Q: The target is the human-type ubiquitin-related modifier 1 homolog, a small ubiquitin-like protein, and the feature of its site that stands out is an aspartate in an exposed loop, with hydrophobic strand residues nearby.
Target sequence: MVWVYLQFSGGLETLFDNVKSHKVDIPSKKPDRTTVKSVVSYIQKKMLKKNPEMFLKGKELRPGILVLINDIDWELGGKEECIVESNDVVLFLSTLHGG
Starting binder, 82 residues: DPGELDEEEVKKLEKIIEEVKDPDIKRILKALLKNGVRNKEKRLQYFQAIFNEILEIEPEEQEEVIKKALPIVEKLLKKLSQ

The predicted pose of the binder on its target:
């Protein structure tokens, strides 16, 4: 398993009872290949209960959400295919505030 | 791109960012500096995020945060307009 800190801001925290930071263990068969896609799947299956459309569009992360891995934009590492490691901080920040 | 900030400018701006008291805005400014300098299309997304977070803090705090963030935003905006 790979453990990470999931952080939600820009209104996304309301999906998780206004808890901004969550320490979670992400199930992984190969810990050196755990990705942001694995993290998003975990959030969808284990954490989202209401208003999932604020976080997901279909199976993918909704456009307009910034994803930072230790303050580095996921686009620099391949978006959903970015590798996450234990102790990483993964921030999900909505830029469509109030929407 | 000749419009990118050099390492010395980045270090100066990092020191300004560390003085920002709001943790969410500080985090967004760090990300803007690390990622938005290299990716022009992402700069606007980070500017929007900064603006949205500023609107959520107390009005008394807004002026101080804007004052610290403005030099960063202005430098990156000038490079977008060129």
């Amino acid at each position: 398993m790979v453990w990470v800190y999931l952080q939600f801001s820009g209104g996304l925290e309301t999906l998780f009872d206004n808890v901004k930071s969550h320490k979670v263990d992400i199930p992984s068969k190969k810990p050196d290949r755990t990705t942001v896609k694995s993290v998003v799947s975990y959030i969808q299956k284990k954490m989202l209960k209401k208003n999932p459309e604020m976080f997901l569009k279909g199976k993918e992360l909704r456009p307009g959400i910034l994803v930072l891995i230790n303050d580095i934009d996921w686009e620099l590492g391949g978006k959903e295919e970015c590798i996450v490691e234990s102790n990483d901080v993964v921030l999900f920040l909505s830029t469509l505030h109030g929407g | 791109d000749p419009g990118e900030l050099d390492e010395e400018e980045v270090k100066k701006l990092e020191k300004i960012i560390e003085e920002v008291k709001d943790p969410d805005i500080k985090r967004i400014l760090k990300a803007l500096l690390k990622n938005g300098v290299r990716n022009k299309e992402k700069r606007l997304q980070y500017f929007q995020a900064i603006f949205n977070e500023i609107l959520e803090i107390e009005p008394e705090e807004q002026e101080e945060v804007i004052k610290k963030a403005l030099p960063i935003v202005e430098k990156l905006l000038k490079k977008l307009s060129q």
How does the starting design meet that aspartate?

A: The aspartate is the target's Asp73, and three binder residues reach it: Asn35 hydrogen-bonds to its backbone, Lys42 forms a salt bridge, and Tyr46 adds a hydrogen bond. Around this centre, the binder's Ala31, Gln45 and Tyr46 cover the target's Leu66 and Leu68, while Arg27 and Ile28 lie against Leu91 and Leu93. At the edges, the binder's Asp24 pairs with Lys20 and its Asn52 meets Thr95 and His97. All of this is modelled: the structures and every change in binding are computed, not measured.

Q: Does A31R+Q45Y improve the affinity of this binder for the target?

A: No, affinity is predicted to drop. In the reference, Ala31 on helix 2 rests on the target's Leu68, and Gln45 on helix 3 rests on Leu66. With both replacements, the model no longer places the binder reliably, so new contacts can't be read. A likely reason is that a bulky, charged arginine suits a spot beside a leucine poorly, but the pair doesn't show which replacement does the harm. The reference stays as it is.

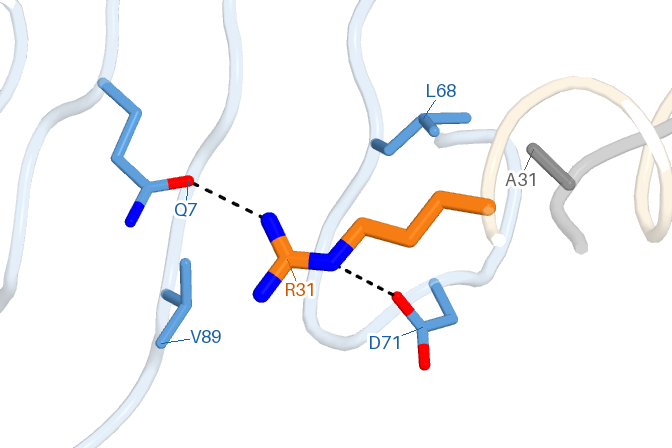
A31R in close-up, with the old side chain gray, the new one orange and the target's Gln7, Leu68, Asp71 and Val89 blue. Throughout, dashed lines are the polar contacts of just the one model drawn; a bond that most other predictions lack is treated as absent in the text.

Q: A colleague thinks the G3Y+L76M design binds more poorly than the reference. Is that so?

A: No, binding is predicted to be comparable. Gly3 lies in a loop and Leu76 on helix 4 of the binder, and neither has a steady contact with the target before or after. Replacements that never meet the target probably have little direct say in binding. The reference is unchanged.

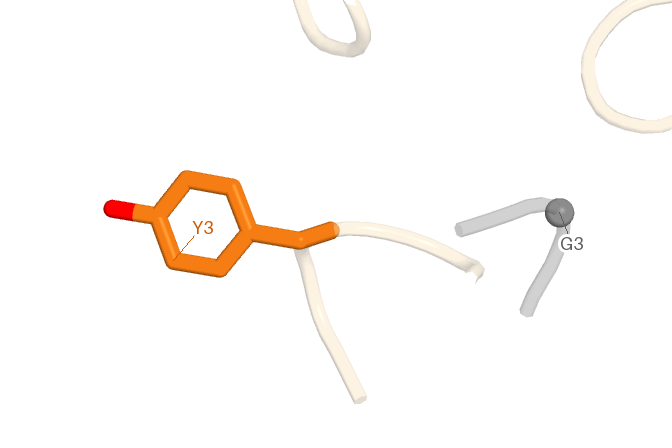
G3Y in close-up, the old binder laid onto the new pose, with no target residue close enough to be drawn.

Q: What is the expected affinity change for K30W?

A: None to speak of, by prediction. Lys30, on helix 2 of the binder, has only a fleeting contact with the target's Asp71, and Trp30 has no lasting one. Gln45 picks up a contact with Thr95. Tryptophan gives up the lysine's positive charge near an aspartate, but so slight a contact probably had little to lose. The reference stands.

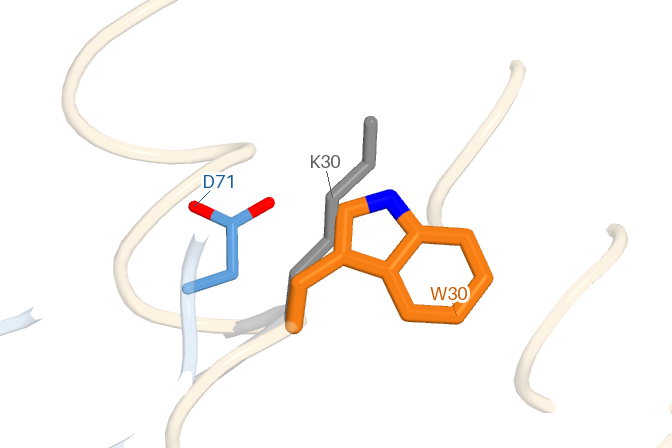
K30W in close-up, with the target's Asp71.

Q: Would I28Y+Q48S raise the binder's affinity?

A: No, affinity is predicted to hold steady. Ile28 on helix 2 lies against the target's Leu93; Tyr28 keeps that contact and adds a hydrogen bond to Ser9. On helix 3, Gln48 only brushes Thr95, whereas Ser48 hydrogen-bonds to its backbone. Two added hydrogen bonds would suggest a gain, and the contacts don't explain why none is predicted. The reference is kept.

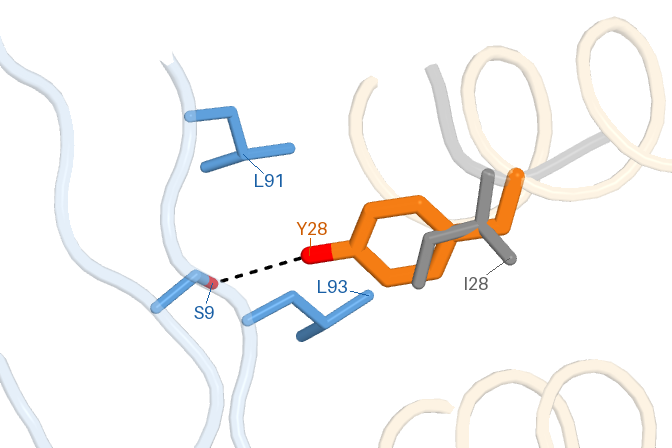
I28Y in close-up, with the target's Ser9, Leu91 and Leu93.

Q: Is the Q45M+L76M design a poorer binder than the reference, as my colleague believes?

A: No, it is predicted to bind more strongly, by a plain margin. Gln45 touches the target's Leu66 alone, while Met45 covers Gly64, Leu66 and Thr95. Methionine's flexible, nonpolar side chain probably suits this largely apolar patch better than a polar amide. Met76 still has no steady contact, though no design here tests Q45M by itself. Both replacements carry forward into the new reference.

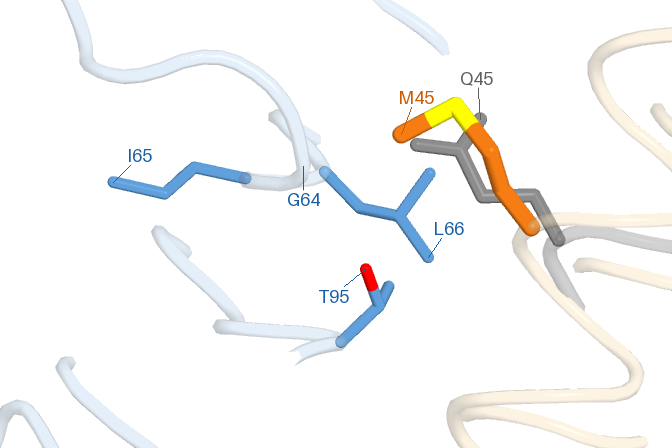
Q45M in close-up, with the target's Gly64, Ile65, Leu66 and Thr95.

Q: From that new reference, what affinity change is expected for R38V+K42R?

A: No real change is predicted. Arg38, near the end of helix 2, barely reaches the target's Leu76, and Val38 settles against it. In the following loop, Lys42 has salt bridges with Asp73 and Glu75; Arg42 keeps the first and merely lies against Glu75. Position 42 stays positive beside two acids, which may be why binding holds. Neither replacement is adopted.

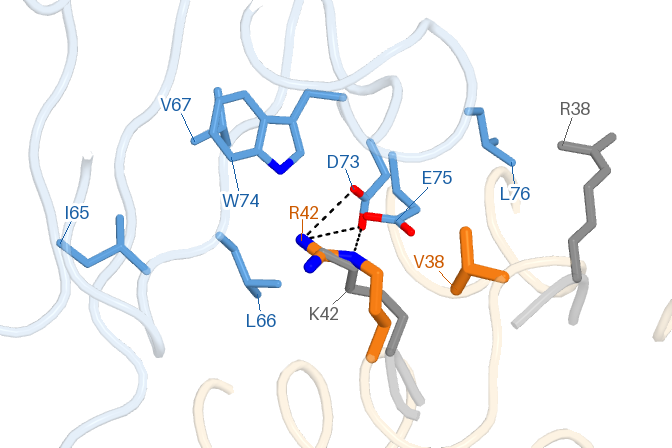
K42R and R38V in close-up, with the target's Ile65, Leu66, Val67, Asp73, Trp74, Glu75 and Leu76.

Q: Does E64K+K67E improve the predicted affinity?

A: No, affinity is predicted to stay level. Both positions are on helix 4 of the binder, and neither touches the target steadily in either form. The two replacements swap a negative and a positive charge, so the binder's net charge is unaltered. Lys42 loses its contact with the target's Leu66, with no visible cost. The reference remains.

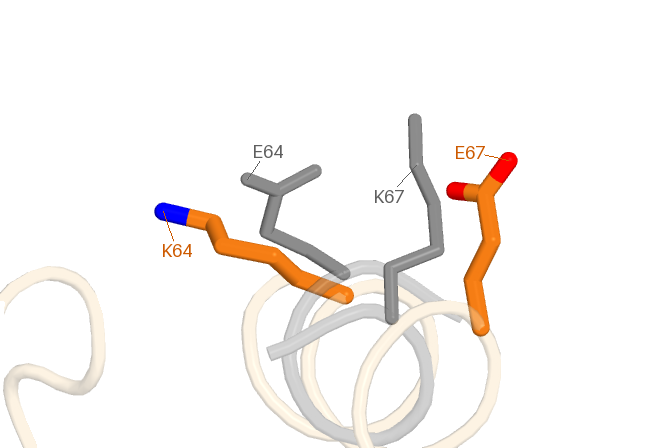
E64K and K67E in close-up, with no target residue close enough to be drawn.

Q: My colleague expects E53Q to bind more poorly than the reference. Is that right?

A: No, the prediction is comparable binding. Glu53 on helix 3 lightly touches the target's Ser9, Gly10 and Leu93; Gln53 hydrogen-bonds to the backbone of Gly10. Meanwhile, the binder's Asn35 loses its hydrogen bond to the backbone of Asp71. One polar contact gained and another lost may roughly cancel. The reference keeps Glu53.

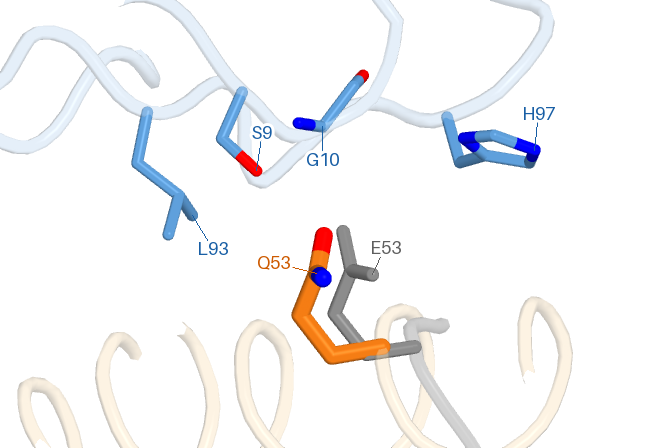
E53Q in close-up, with the target's Ser9, Gly10, Leu93 and His97.

Q: What change in affinity is expected for K26R?

A: Hardly any, according to the prediction. Position 26 is on helix 2, without a steady target contact as lysine or as arginine, and the positive charge is the same. Asn52 loses its packing against the target's His97, which the replacement doesn't obviously explain. Lys26 stays in the reference.

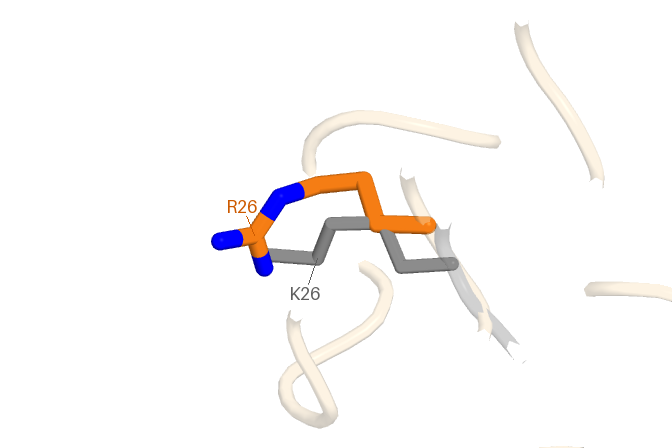
K26R in close-up, with no target residue close enough to be drawn.

Q: Would D24S+M45S give the binder a higher affinity?

A: No, a drop is predicted. Asp24 on helix 2 has a salt bridge with the target's Lys20, and Met45 covers Gly64, Leu66 and Thr95. With serine at both places, the model gives no dependable pose. Serine is too small to fill methionine's place and has no charge to offer Lys20, so either loss could contribute; the pair doesn't separate them. The reference is retained.

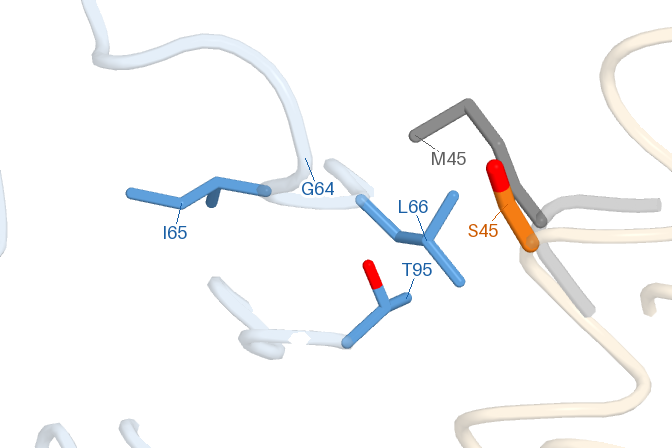
M45S in close-up, with the target's Gly64, Ile65, Leu66 and Thr95.

Q: A colleague holds that K34R weakens binding relative to the reference. Does it?

A: No, binding is predicted to be about equal. Lys34 on helix 2 lies against the target's Ile72, and Arg34 has no steady contact there. Met45 also loses its touch on Thr95. The contacts alone would hint at a loss, and they don't explain why none is predicted. Lys34 remains in the reference.

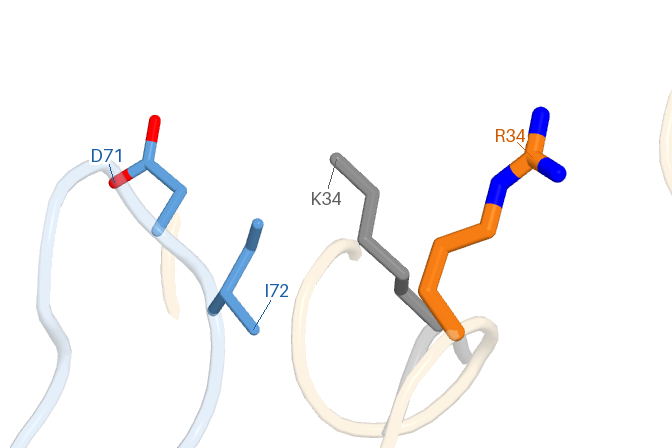
K34R in close-up, with the target's Asp71 and Ile72.

Q: What affinity change is expected for D24K+M45E?

A: A large decrease is predicted, and again no reliable pose emerges. Lys24 would replace an acid that pairs with the target's Lys20 with a like charge, and Glu45 would put a negative charge where Met45 meets Leu66. Both are plausible sources of harm, but they are tested only together. The reference is unchanged.

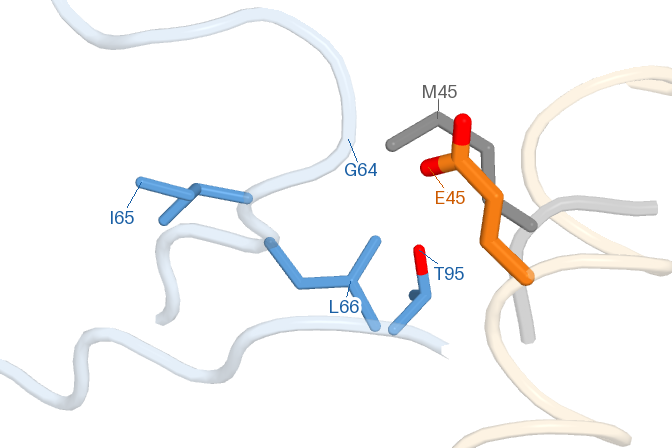
M45E in close-up, with the target's Gly64, Ile65, Leu66 and Thr95.

Q: Does R38K improve affinity for the target?

A: No, affinity is predicted to be steady. Lys38 brushes the target's Leu76 just as lightly as Arg38 does, and the positive charge is kept, so little change is unsurprising. Lys42 loses its contact with Leu66, again without a clear effect. Arg38 stays.

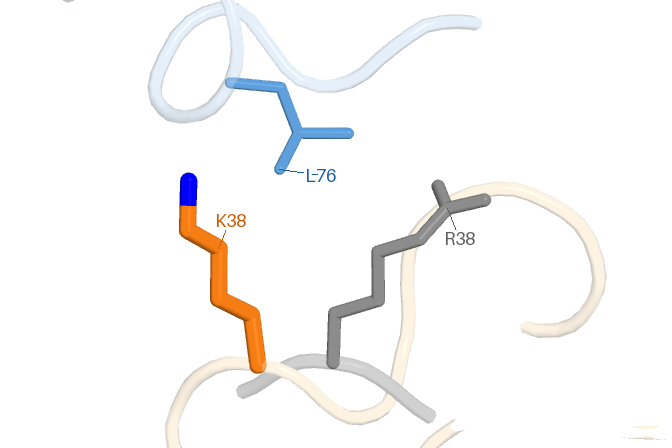
R38K in close-up, with the target's Leu76.

Q: Is N39L a weaker binder than the reference, as my colleague supposes?

A: No, it is predicted to bind far more strongly. Asn39, in the loop after helix 2, barely meets the target's Glu75; Leu39 packs against Asp73 and Leu76. A nonpolar side chain probably suits Leu76 better than a polar one. The rest of the interface shifts too: Arg27 gains a salt bridge with Asp71, Ala31 touches Asp71, and Leu32 reaches Leu93. In exchange, Asp24 loses its salt bridge with Lys20, Arg27 leaves Leu91 and Ile28 leaves Leu93. N39L joins Q45M and L76M in the new reference.

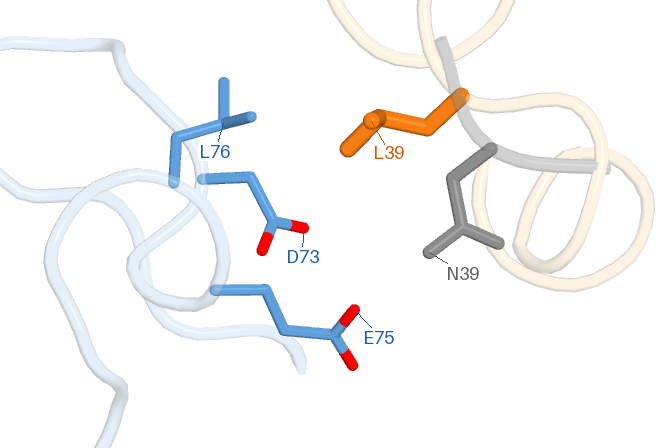
N39L in close-up, with the target's Asp73, Glu75 and Leu76.

Q: On that reference, what is the expected effect of R27Y+R38N?

A: A large decrease in affinity is predicted. Arg27 on helix 2 hydrogen-bonds to the target's Gln7 and has a salt bridge with Asp71. Tyr27 keeps a hydrogen bond to Asp71 and touches Leu91, but loses the charge pairing and Gln7. Arg38 packs on Leu76, which Asn38 barely reaches. Losing a positive charge beside Asp71 is a likely factor, though the two replacements aren't separated. Both arginines stay.

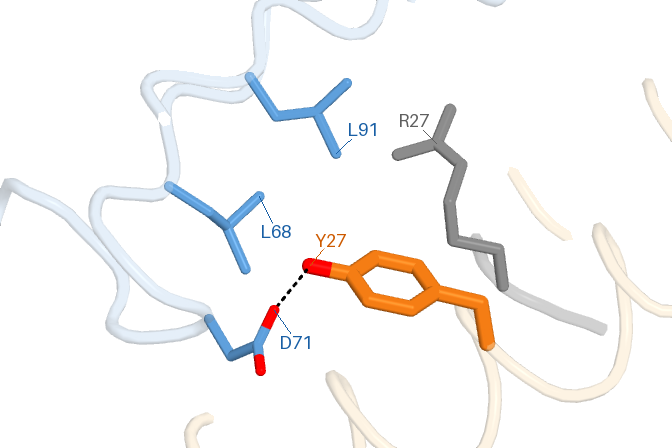
R27Y in close-up, the old binder laid onto the new pose, with the target's Leu68, Asp71 and Leu91.

Q: Does E53Q improve affinity in this newer reference?

A: No, affinity is predicted to be steady. Glu53 now hydrogen-bonds to the target's Ser9, and Gln53 does the same. Either side chain can hydrogen-bond, so the negative charge seems to matter little here. Glu53 is kept.

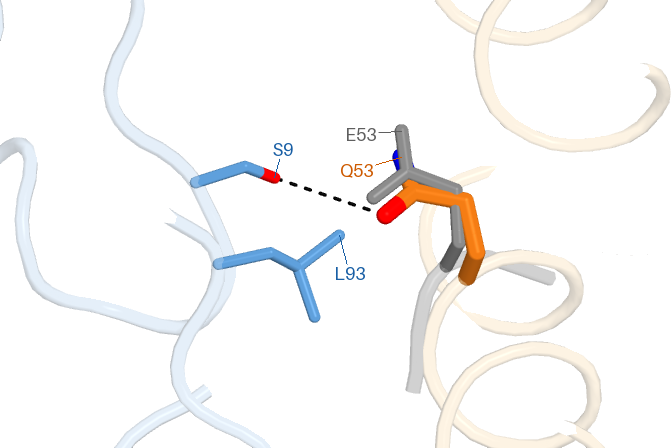
E53Q in close-up, with the target's Ser9 and Leu93.

Q: Which design is the best overall, then?

A: The one with Q45M, L76M and N39L, predicted to bind far more strongly than the starting design.
Best binder: DPGELDEEEVKKLEKIIEEVKDPDIKRILKALLKNGVRLKEKRLMYFQAIFNEILEIEPEEQEEVIKKALPIVEKMLKKLSQ

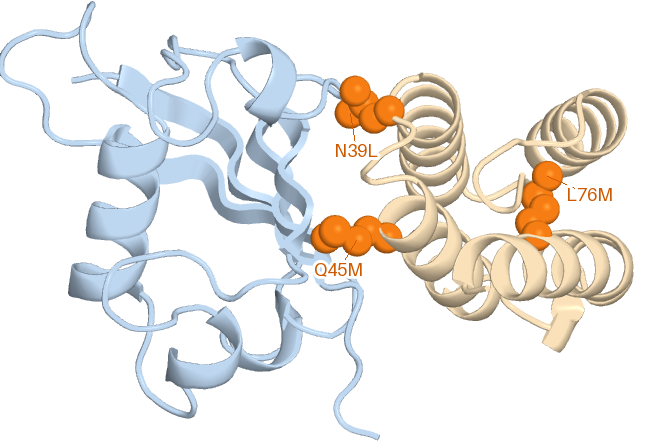
The whole final complex, target pale blue and binder pale orange, with the side chains that differ from the start as orange spheres.

Q: What does this target want from a binder?

A: The predictions favor a polar and positive grip on the acidic loop, flanked by nonpolar side chains. Asn35, Lys42 and Tyr46 hold Asp73, and position 42 tolerates lysine or arginine. Position 39 favors leucine, against Leu76. Position 45 favors methionine over Leu66 and Gly64; serine and glutamate there appear only in designs that fare worse, each alongside a change at Asp24. Arginine at 27, facing Gln7 and Asp71, looks worth keeping, though its loss is tested only together with R38N. Asp24's salt bridge seems dispensable, since the best design lacks it.

What to avoid is less certain: probably a bulky charge at position 31, near Leu68, and a small or acidic side chain at 45. Glu56 also sits close to the target's Glu13, a pairing of like charges that no design here tests. Positions without steady contact, such as 3, 26, 64 and 67, offer little predicted leverage.